# Side-chain replacements in a nanobody directed at a HigA family antidote protein

The surface that the nanobody covers is built from helices and adjoining loops, and mixes aromatic, aliphatic and charged side chains. It belongs to a bacterial addiction module antidote protein of the HigA family.

Target sequence: MPRLRTHPGEVLAEEFMKPLELSARALGEALGVPGNRLTDIIRQRRDVSADTAIRLGRYFGTDPRFWLNLQAAYDLSQAENAHDYSVLPTRDNRAA

Starting nanobody (VHH) sequence: EVQLVESGGGLVQPGGSLRLSCAASGFALSNAISAWYRQAPGKGRELVAGISRVGNTRYADSVKGRFTISRDNAKNTLYLQMNSLRPEDTAVYYCAAKEINDATPIITIHWGQGTLVTVSS

All structures and effects on binding are computed predictions, with no experiment behind them. Residues are numbered sequentially along each chain, not by an antibody scheme. Each mutant is made from the current lead, initially the starting design, and compared with it. Replacements always refer to the binder.

## 1. N56I and P105G

N56I lies in CDR2 and P105G in CDR3. The starting design cannot be placed reliably on the target, so its contacts are unknown. With both replacements, the complex is predicted to be less stable. The mutant's placement is also uncertain, leaving the decline unexplained, and the lead is unchanged.

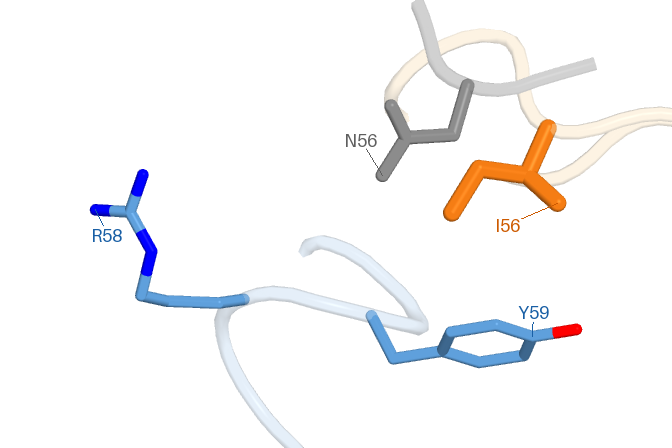
N56I near target Arg58 and Tyr59, with the old side chain in gray, the new one in orange and target residues in blue. The close-ups each come from a single predicted structure, whose polar contacts are dashed; the description keeps to bonds found in a majority of the models.

## 2. N56R and D102Q

N56R adds a positive charge to CDR2, and D102Q removes a negative one from CDR3. Next to the current lead, this mutant is predicted to bind worse. No dependable binding geometry emerges to show why, and the pair is dropped.

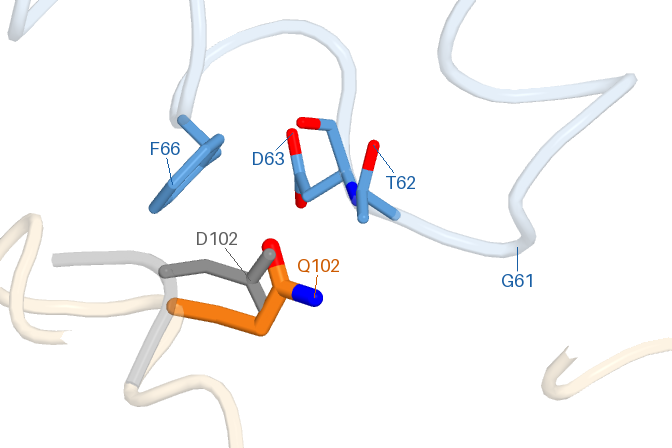
D102Q beside target Gly61, Thr62, Asp63 and Phe66.

## 3. V54H and K98V

V54H brings a polar ring into CDR2, while K98V trades a CDR3 charge for a small hydrophobic group. With these in place, modelled binding falls. The interface remains undefined, and neither replacement is kept.

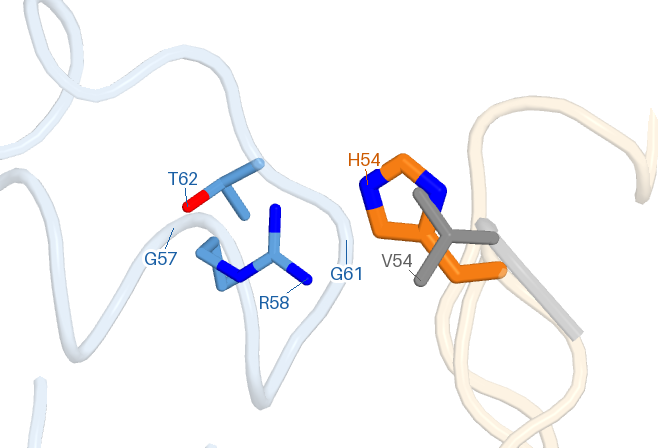
V54H with target Gly57, Arg58, Gly61 and Thr62.

## 4. N56G and N101D

N56G removes a CDR2 side chain, and N101D turns a CDR3 amide into an acid. The computed effect on binding is unfavorable. There are no trustworthy contacts to interpret, and the starting design remains the lead.

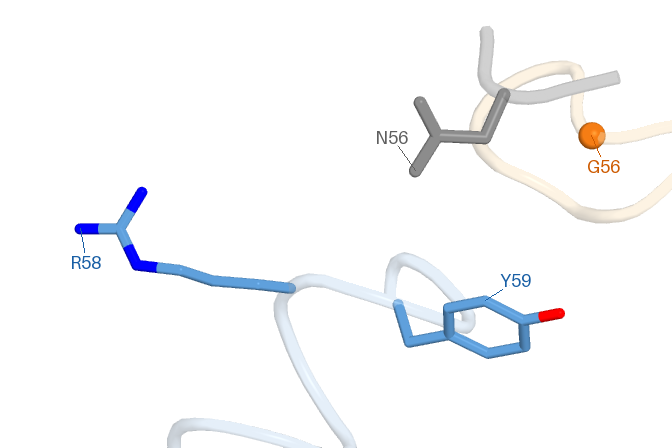
N56G next to target Arg58 and Tyr59.

## 5. N56S and D102E

N56S shortens a polar side chain, and D102E lengthens an acidic one. Predicted binding is weaker than that of the current lead. Both changes are chemically mild, but without a settled orientation their cost cannot be traced, and they are set aside.

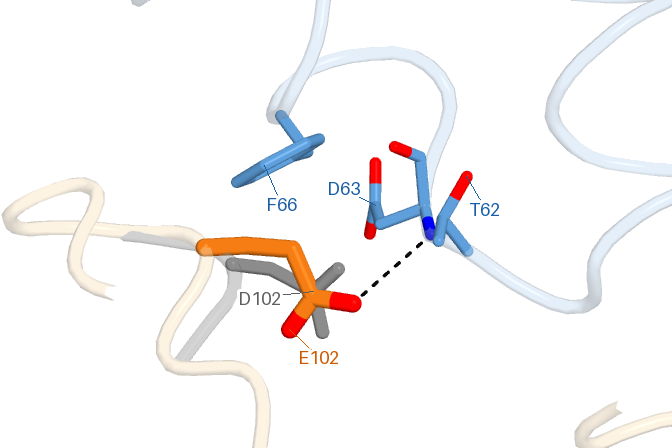
D102E alongside target Thr62, Asp63 and Phe66.

## 6. D102Q and P105G

D102Q and P105G together remove a charge and a rigid ring from CDR3. In this mutant, the modelled interaction is weakened, and the lead stands. Glycine may make the loop more costly to order, although the complex is too uncertain to confirm this.

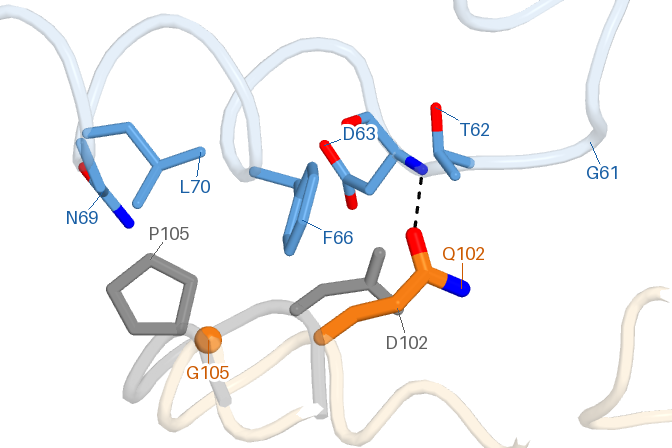
D102Q and P105G with target Gly61 to Asp63, Phe66, Asn69 and Leu70.

## 7. S52T and I107L

S52T adds a methyl group in CDR2, and I107L moves a side-chain branch point in CDR3. Neither original residue has assignable contacts. Once the binder acquires both, the complex is predicted to be far more stable, and this mutant becomes the current lead.

The nanobody now adopts a defined position. Its Thr52 hydrogen-bonds to the backbone of target Tyr59 and rests against Tyr59 and Phe60, while its Leu107 meets target Glu15, Phe16 and Phe66. A closer fit to these aromatic residues is a plausible cause, but the gain cannot be divided between the replacements.

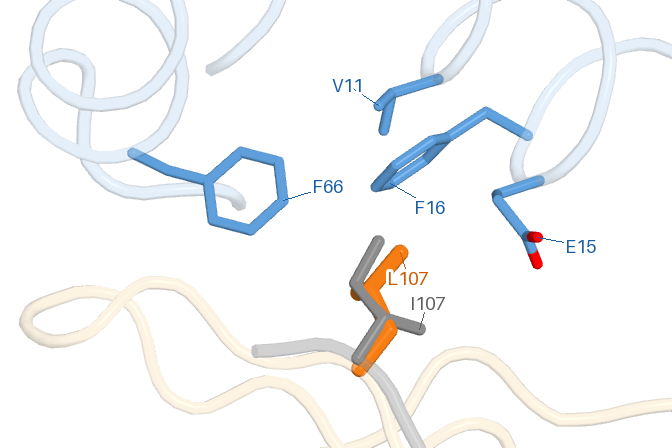
I107L among target Val11, Glu15, Phe16 and Phe66.

## 8. K98L and I109R

K98L and I109R move a positive charge along CDR3. Binder Lys98 forms a salt bridge with target Glu15 and hydrogen-bonds to its backbone, whereas binder Ile109 has no persistent contact. This mutant is expected to bind better than the current lead, and both replacements are carried forward.

Binder Arg109 takes over the polar interactions with target Glu15 and also touches Pro19. Binder Leu98 lies against target Glu15 and Phe16. Elsewhere, binder Arg53 and Arg58 gain hydrogen bonds to the target backbone at Gly61 and Leu20, respectively. The pair probably helps by adding nonpolar contact while preserving the charge pairing.

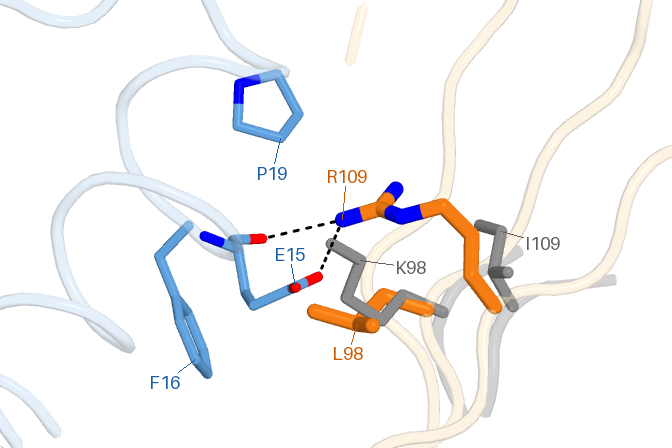
K98L and I109R with target Glu15, Phe16 and Pro19.

## 9. R53V and L98K

R53V replaces an arginine that shares a main-chain hydrogen bond with target Phe60 and bonds to the Gly61 backbone. L98K restores lysine where leucine contacts target Glu15 and Phe16. With both present, predicted binding falls sharply, and the lead is retained.

Binder Val53 keeps the bond to target Phe60 but loses that to Gly61. Binder Lys98 regains its salt bridge but leaves target Phe16, and binder Ile100 parts from target Phe16 and Phe66. Reduced coverage of these rings may outweigh new contacts at target Leu20 and Arg65.

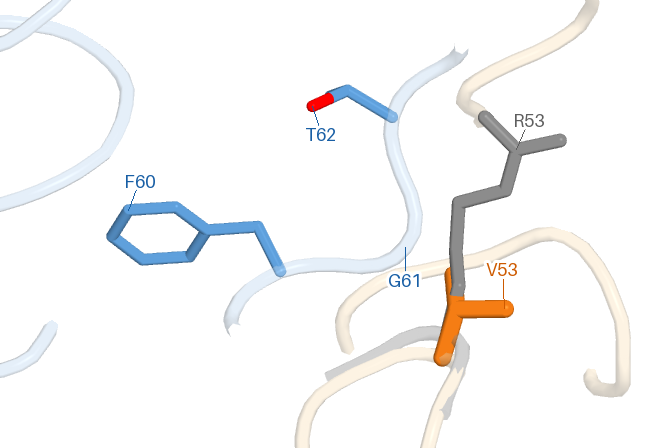
R53V beside target Phe60, Gly61 and Thr62.

## 10. T52W and P105K

T52W enlarges the residue facing target Tyr59 and Phe60, and P105K replaces a proline seated on target Phe66, Asn69 and Leu70. The predicted effect is strongly unfavorable, so neither is adopted.

Binder Trp52 retains threonine's contacts and reaches target Leu20, but binder Arg53 loses its main-chain bond to target Phe60, and binder Val54 and Asn56 lose packing contacts. Binder Lys105 no longer touches target Leu70. The indole may wedge CDR2 away, and lysine probably suits the largely nonpolar proline site poorly.

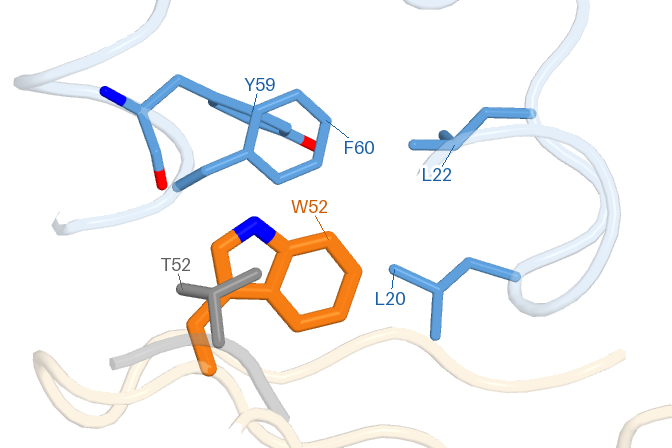
T52W among target Leu20, Leu22, Tyr59 and Phe60.

## 11. R58I and L107V

R58I replaces a CDR2 arginine that hydrogen-bonds to the backbone of target Leu20 and Glu21 and touches Leu22. L107V shortens the residue on target Glu15, Phe16 and Phe66. Computed binding is roughly equivalent to that of the current lead, which stays in place.

Binder Ile58 contacts target Leu20 and Leu22, and binder Val107 keeps all of leucine's partners, although binder Thr52 no longer rests against target Tyr59. Nonpolar contact may compensate for the missing hydrogen bonds.

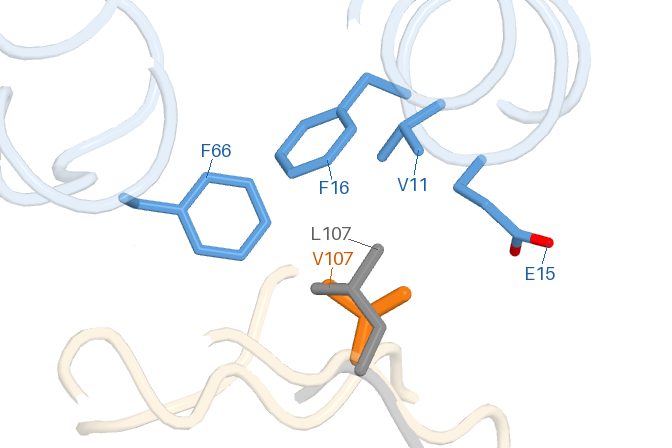
L107V with target Val11, Glu15, Phe16 and Phe66.

## 12. R58Y and L107I

R58Y changes the same arginine along target Leu20 to Leu22, and L107I restores isoleucine where leucine meets target Glu15, Phe16 and Phe66. In this mutant, the predicted interaction is greatly weakened, and the pair is discarded.

Binder Tyr58 touches target Leu20, Leu22 and Tyr59 and hydrogen-bonds to the last. Binder Thr52 loses its hold on that tyrosine, including the backbone bond, and binder Asn56 ceases to lie against it. Binder Ile107 misses target Phe16. Crowding by the new ring and poorer aromatic coverage could both contribute.

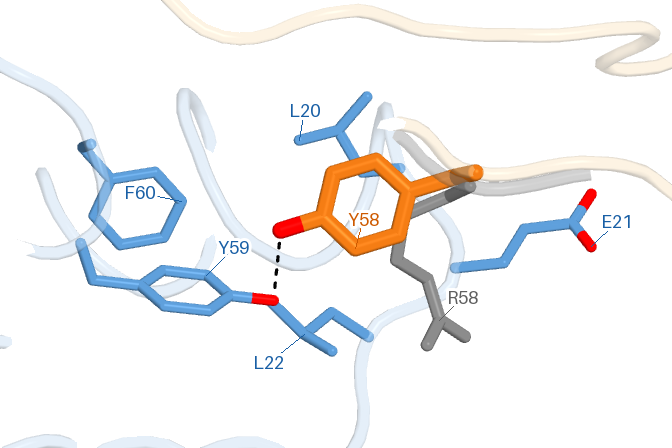
R58Y near target Leu20, Glu21, Leu22, Tyr59 and Phe60.

## 13. R53N and V54Y

R53N and V54Y alter neighbors that both touch target Gly61, with the arginine also bonding to the backbone there and at Phe60. A binder carrying both is expected to form a far less stable complex, so the lead is unchanged.

Binder Asn53 still bonds to target Gly61 but loses the main-chain link to Phe60, and binder Tyr54 extends to target Arg58. Binder Asp102 now sits close to the like charge of target Asp63. A shifted CDR2 and repulsion between the acids may explain the loss.

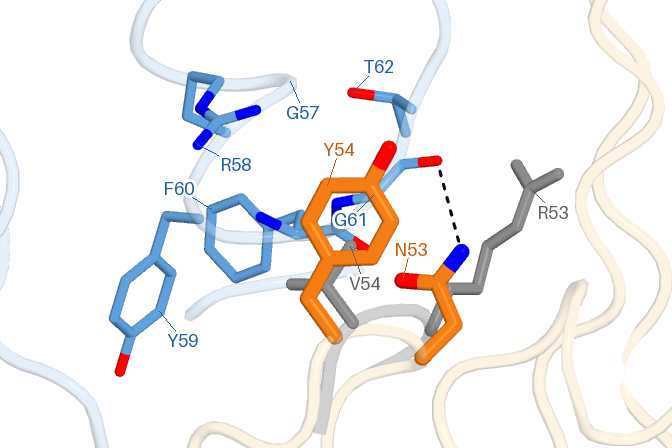
V54Y and R53N along the target segment from Gly57 to Thr62.

## 14. I100F and L107W

I100F replaces a CDR3 isoleucine touching target Phe16, Thr62 and Phe66, and L107W replaces the leucine on target Glu15, Phe16 and Phe66. Compared with the current lead, the mutant is modelled to bind worse and is not kept.

Binder Phe100 has the same partners as isoleucine. Binder Trp107 gains target Val11 and Leu70 but gives up Phe16, which suggests that the larger ring cannot settle where leucine does.

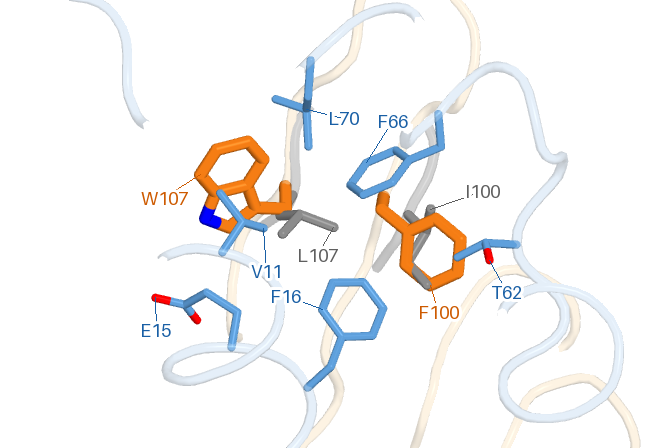
L107W and I100F with target Val11, Glu15, Phe16, Thr62, Phe66 and Leu70.

## 15. T52D and L107I

T52D puts an acid where threonine meets target Tyr59 and Phe60, and L107I reshapes the contact with target Glu15, Phe16 and Phe66. With these in place, computed binding drops steeply, and the lead stands.

The nanobody can no longer be positioned reliably, so new contacts are unknown. Burying a carboxylate against aromatic rings is probably costly, and the isoleucine may add to the penalty.

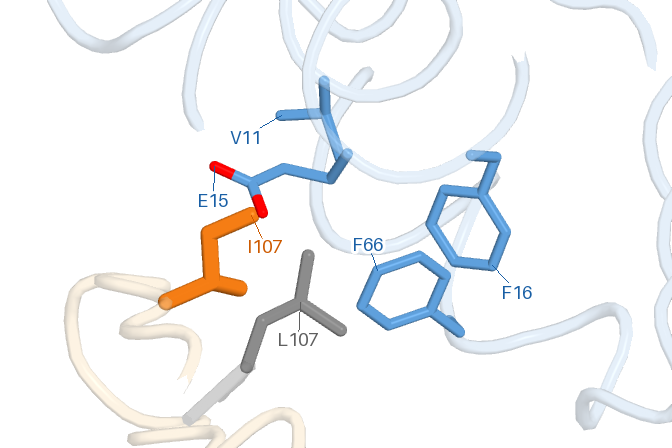
L107I beside target Val11, Glu15, Phe16 and Phe66.

## 16. D102R and R109F

D102R reverses the charge of a residue hydrogen-bonded to the backbone of target Asp63. R109F replaces the arginine that pairs with target Glu15 and touches Pro19. The modelled effect on binding is highly unfavorable, and both are rejected.

Binder Arg102 only grazes target Asp63 and Phe66, while binder Phe109 retains just the contact with target Pro19. Binder Val54 and Leu98 also separate from target Gly61 and Glu15, respectively. The loss of polar anchors is the likely cause.

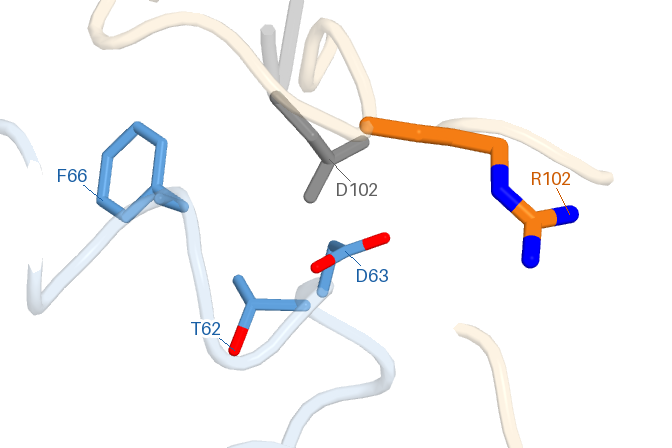
D102R near target Thr62, Asp63 and Phe66.

## 17. D102L and R109D

D102L makes the partner of target Asp63 nonpolar, and R109D makes the partner of target Glu15 acidic. Predicted binding is far weaker than for the current lead, and neither replacement is retained.

No well-defined complex results. Judging from the lead's geometry, binder Asp109 could repel target Glu15, and a leucine side chain at binder position 102 cannot form hydrogen bonds.

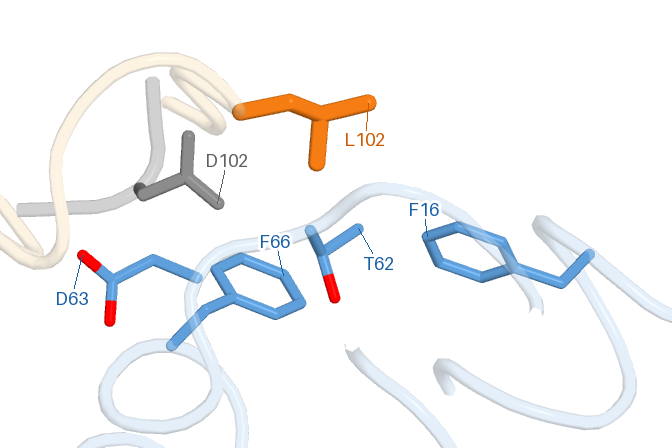
D102L with target Phe16, Thr62, Asp63 and Phe66.

## 18. T52E and I100P

T52E charges the position facing target Tyr59 and Phe60, and I100P replaces the isoleucine on target Phe16, Thr62 and Phe66. In this mutant, the computed interaction is severely weakened, and the lead is kept.

The binding mode is again unresolved. Glutamate may be hard to bury beside the aromatic rings, and proline may distort CDR3, but no reliable contacts support either explanation.

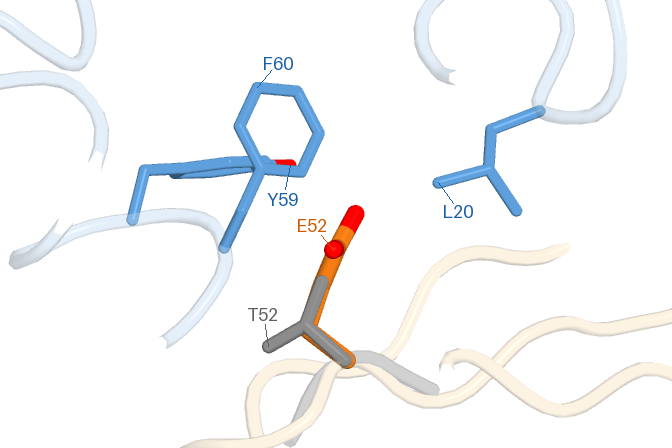
T52E, overlaid on the earlier design's pose, with target Leu20, Tyr59 and Phe60.

## Final design and target preferences

The best design overall is mutant 8, which carries S52T, K98L, I107L and I109R. It is predicted to bind far better than the starting design, and its interface is modelled with confidence.

Final sequence: EVQLVESGGGLVQPGGSLRLSCAASGFALSNAISAWYRQAPGKGRELVAGITRVGNTRYADSVKGRFTISRDNAKNTLYLQMNSLRPEDTAVYYCAALEINDATPILTRHWGQGTLVTVSS

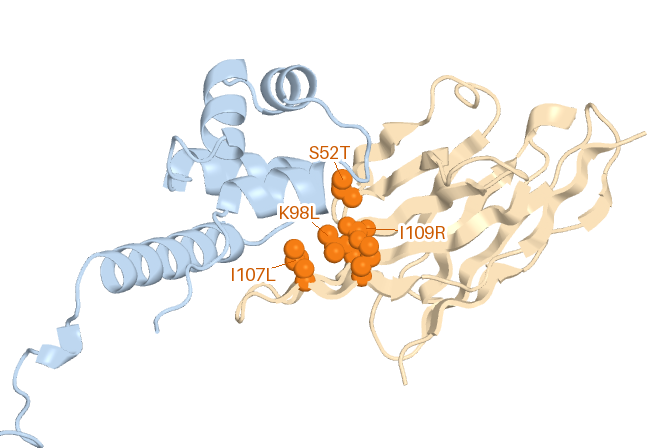
The whole final complex, with the target in pale blue, the binder in pale orange and side chains that differ from the start as orange spheres.

The predictions favor a hydrophobic CDR3 face of moderate size. Binder Leu98, Ile100, Pro105 and Leu107 together cover target Phe16 and Phe66, supported by CDR1 Ile33 against target Phe16 and Phe60. Valine appears tolerable at binder position 107, at least alongside R58I. Around this core, the favored arrangement pairs binder Arg109 with target Glu15 and directs binder Asp102 to the backbone of target Asp63.

In CDR2, the predictions favor a small, neutral threonine at position 52. Together with binder Arg53 and Asn56, it hydrogen-bonds to the target backbone from Tyr59 to Gly61. Binder position 58 accommodates arginine or isoleucine beside the target loop from Pro19 to Leu22, which framework Tyr37 and Leu47 also contact.

Binder changes to avoid include acids or tryptophan at 52, tyrosine at 54 or 58, proline at 100, isoleucine or tryptophan at 107, and removal of Arg53, Asp102, Pro105 or Arg109. Because every mutant carries paired replacements, these single-position preferences remain inferences.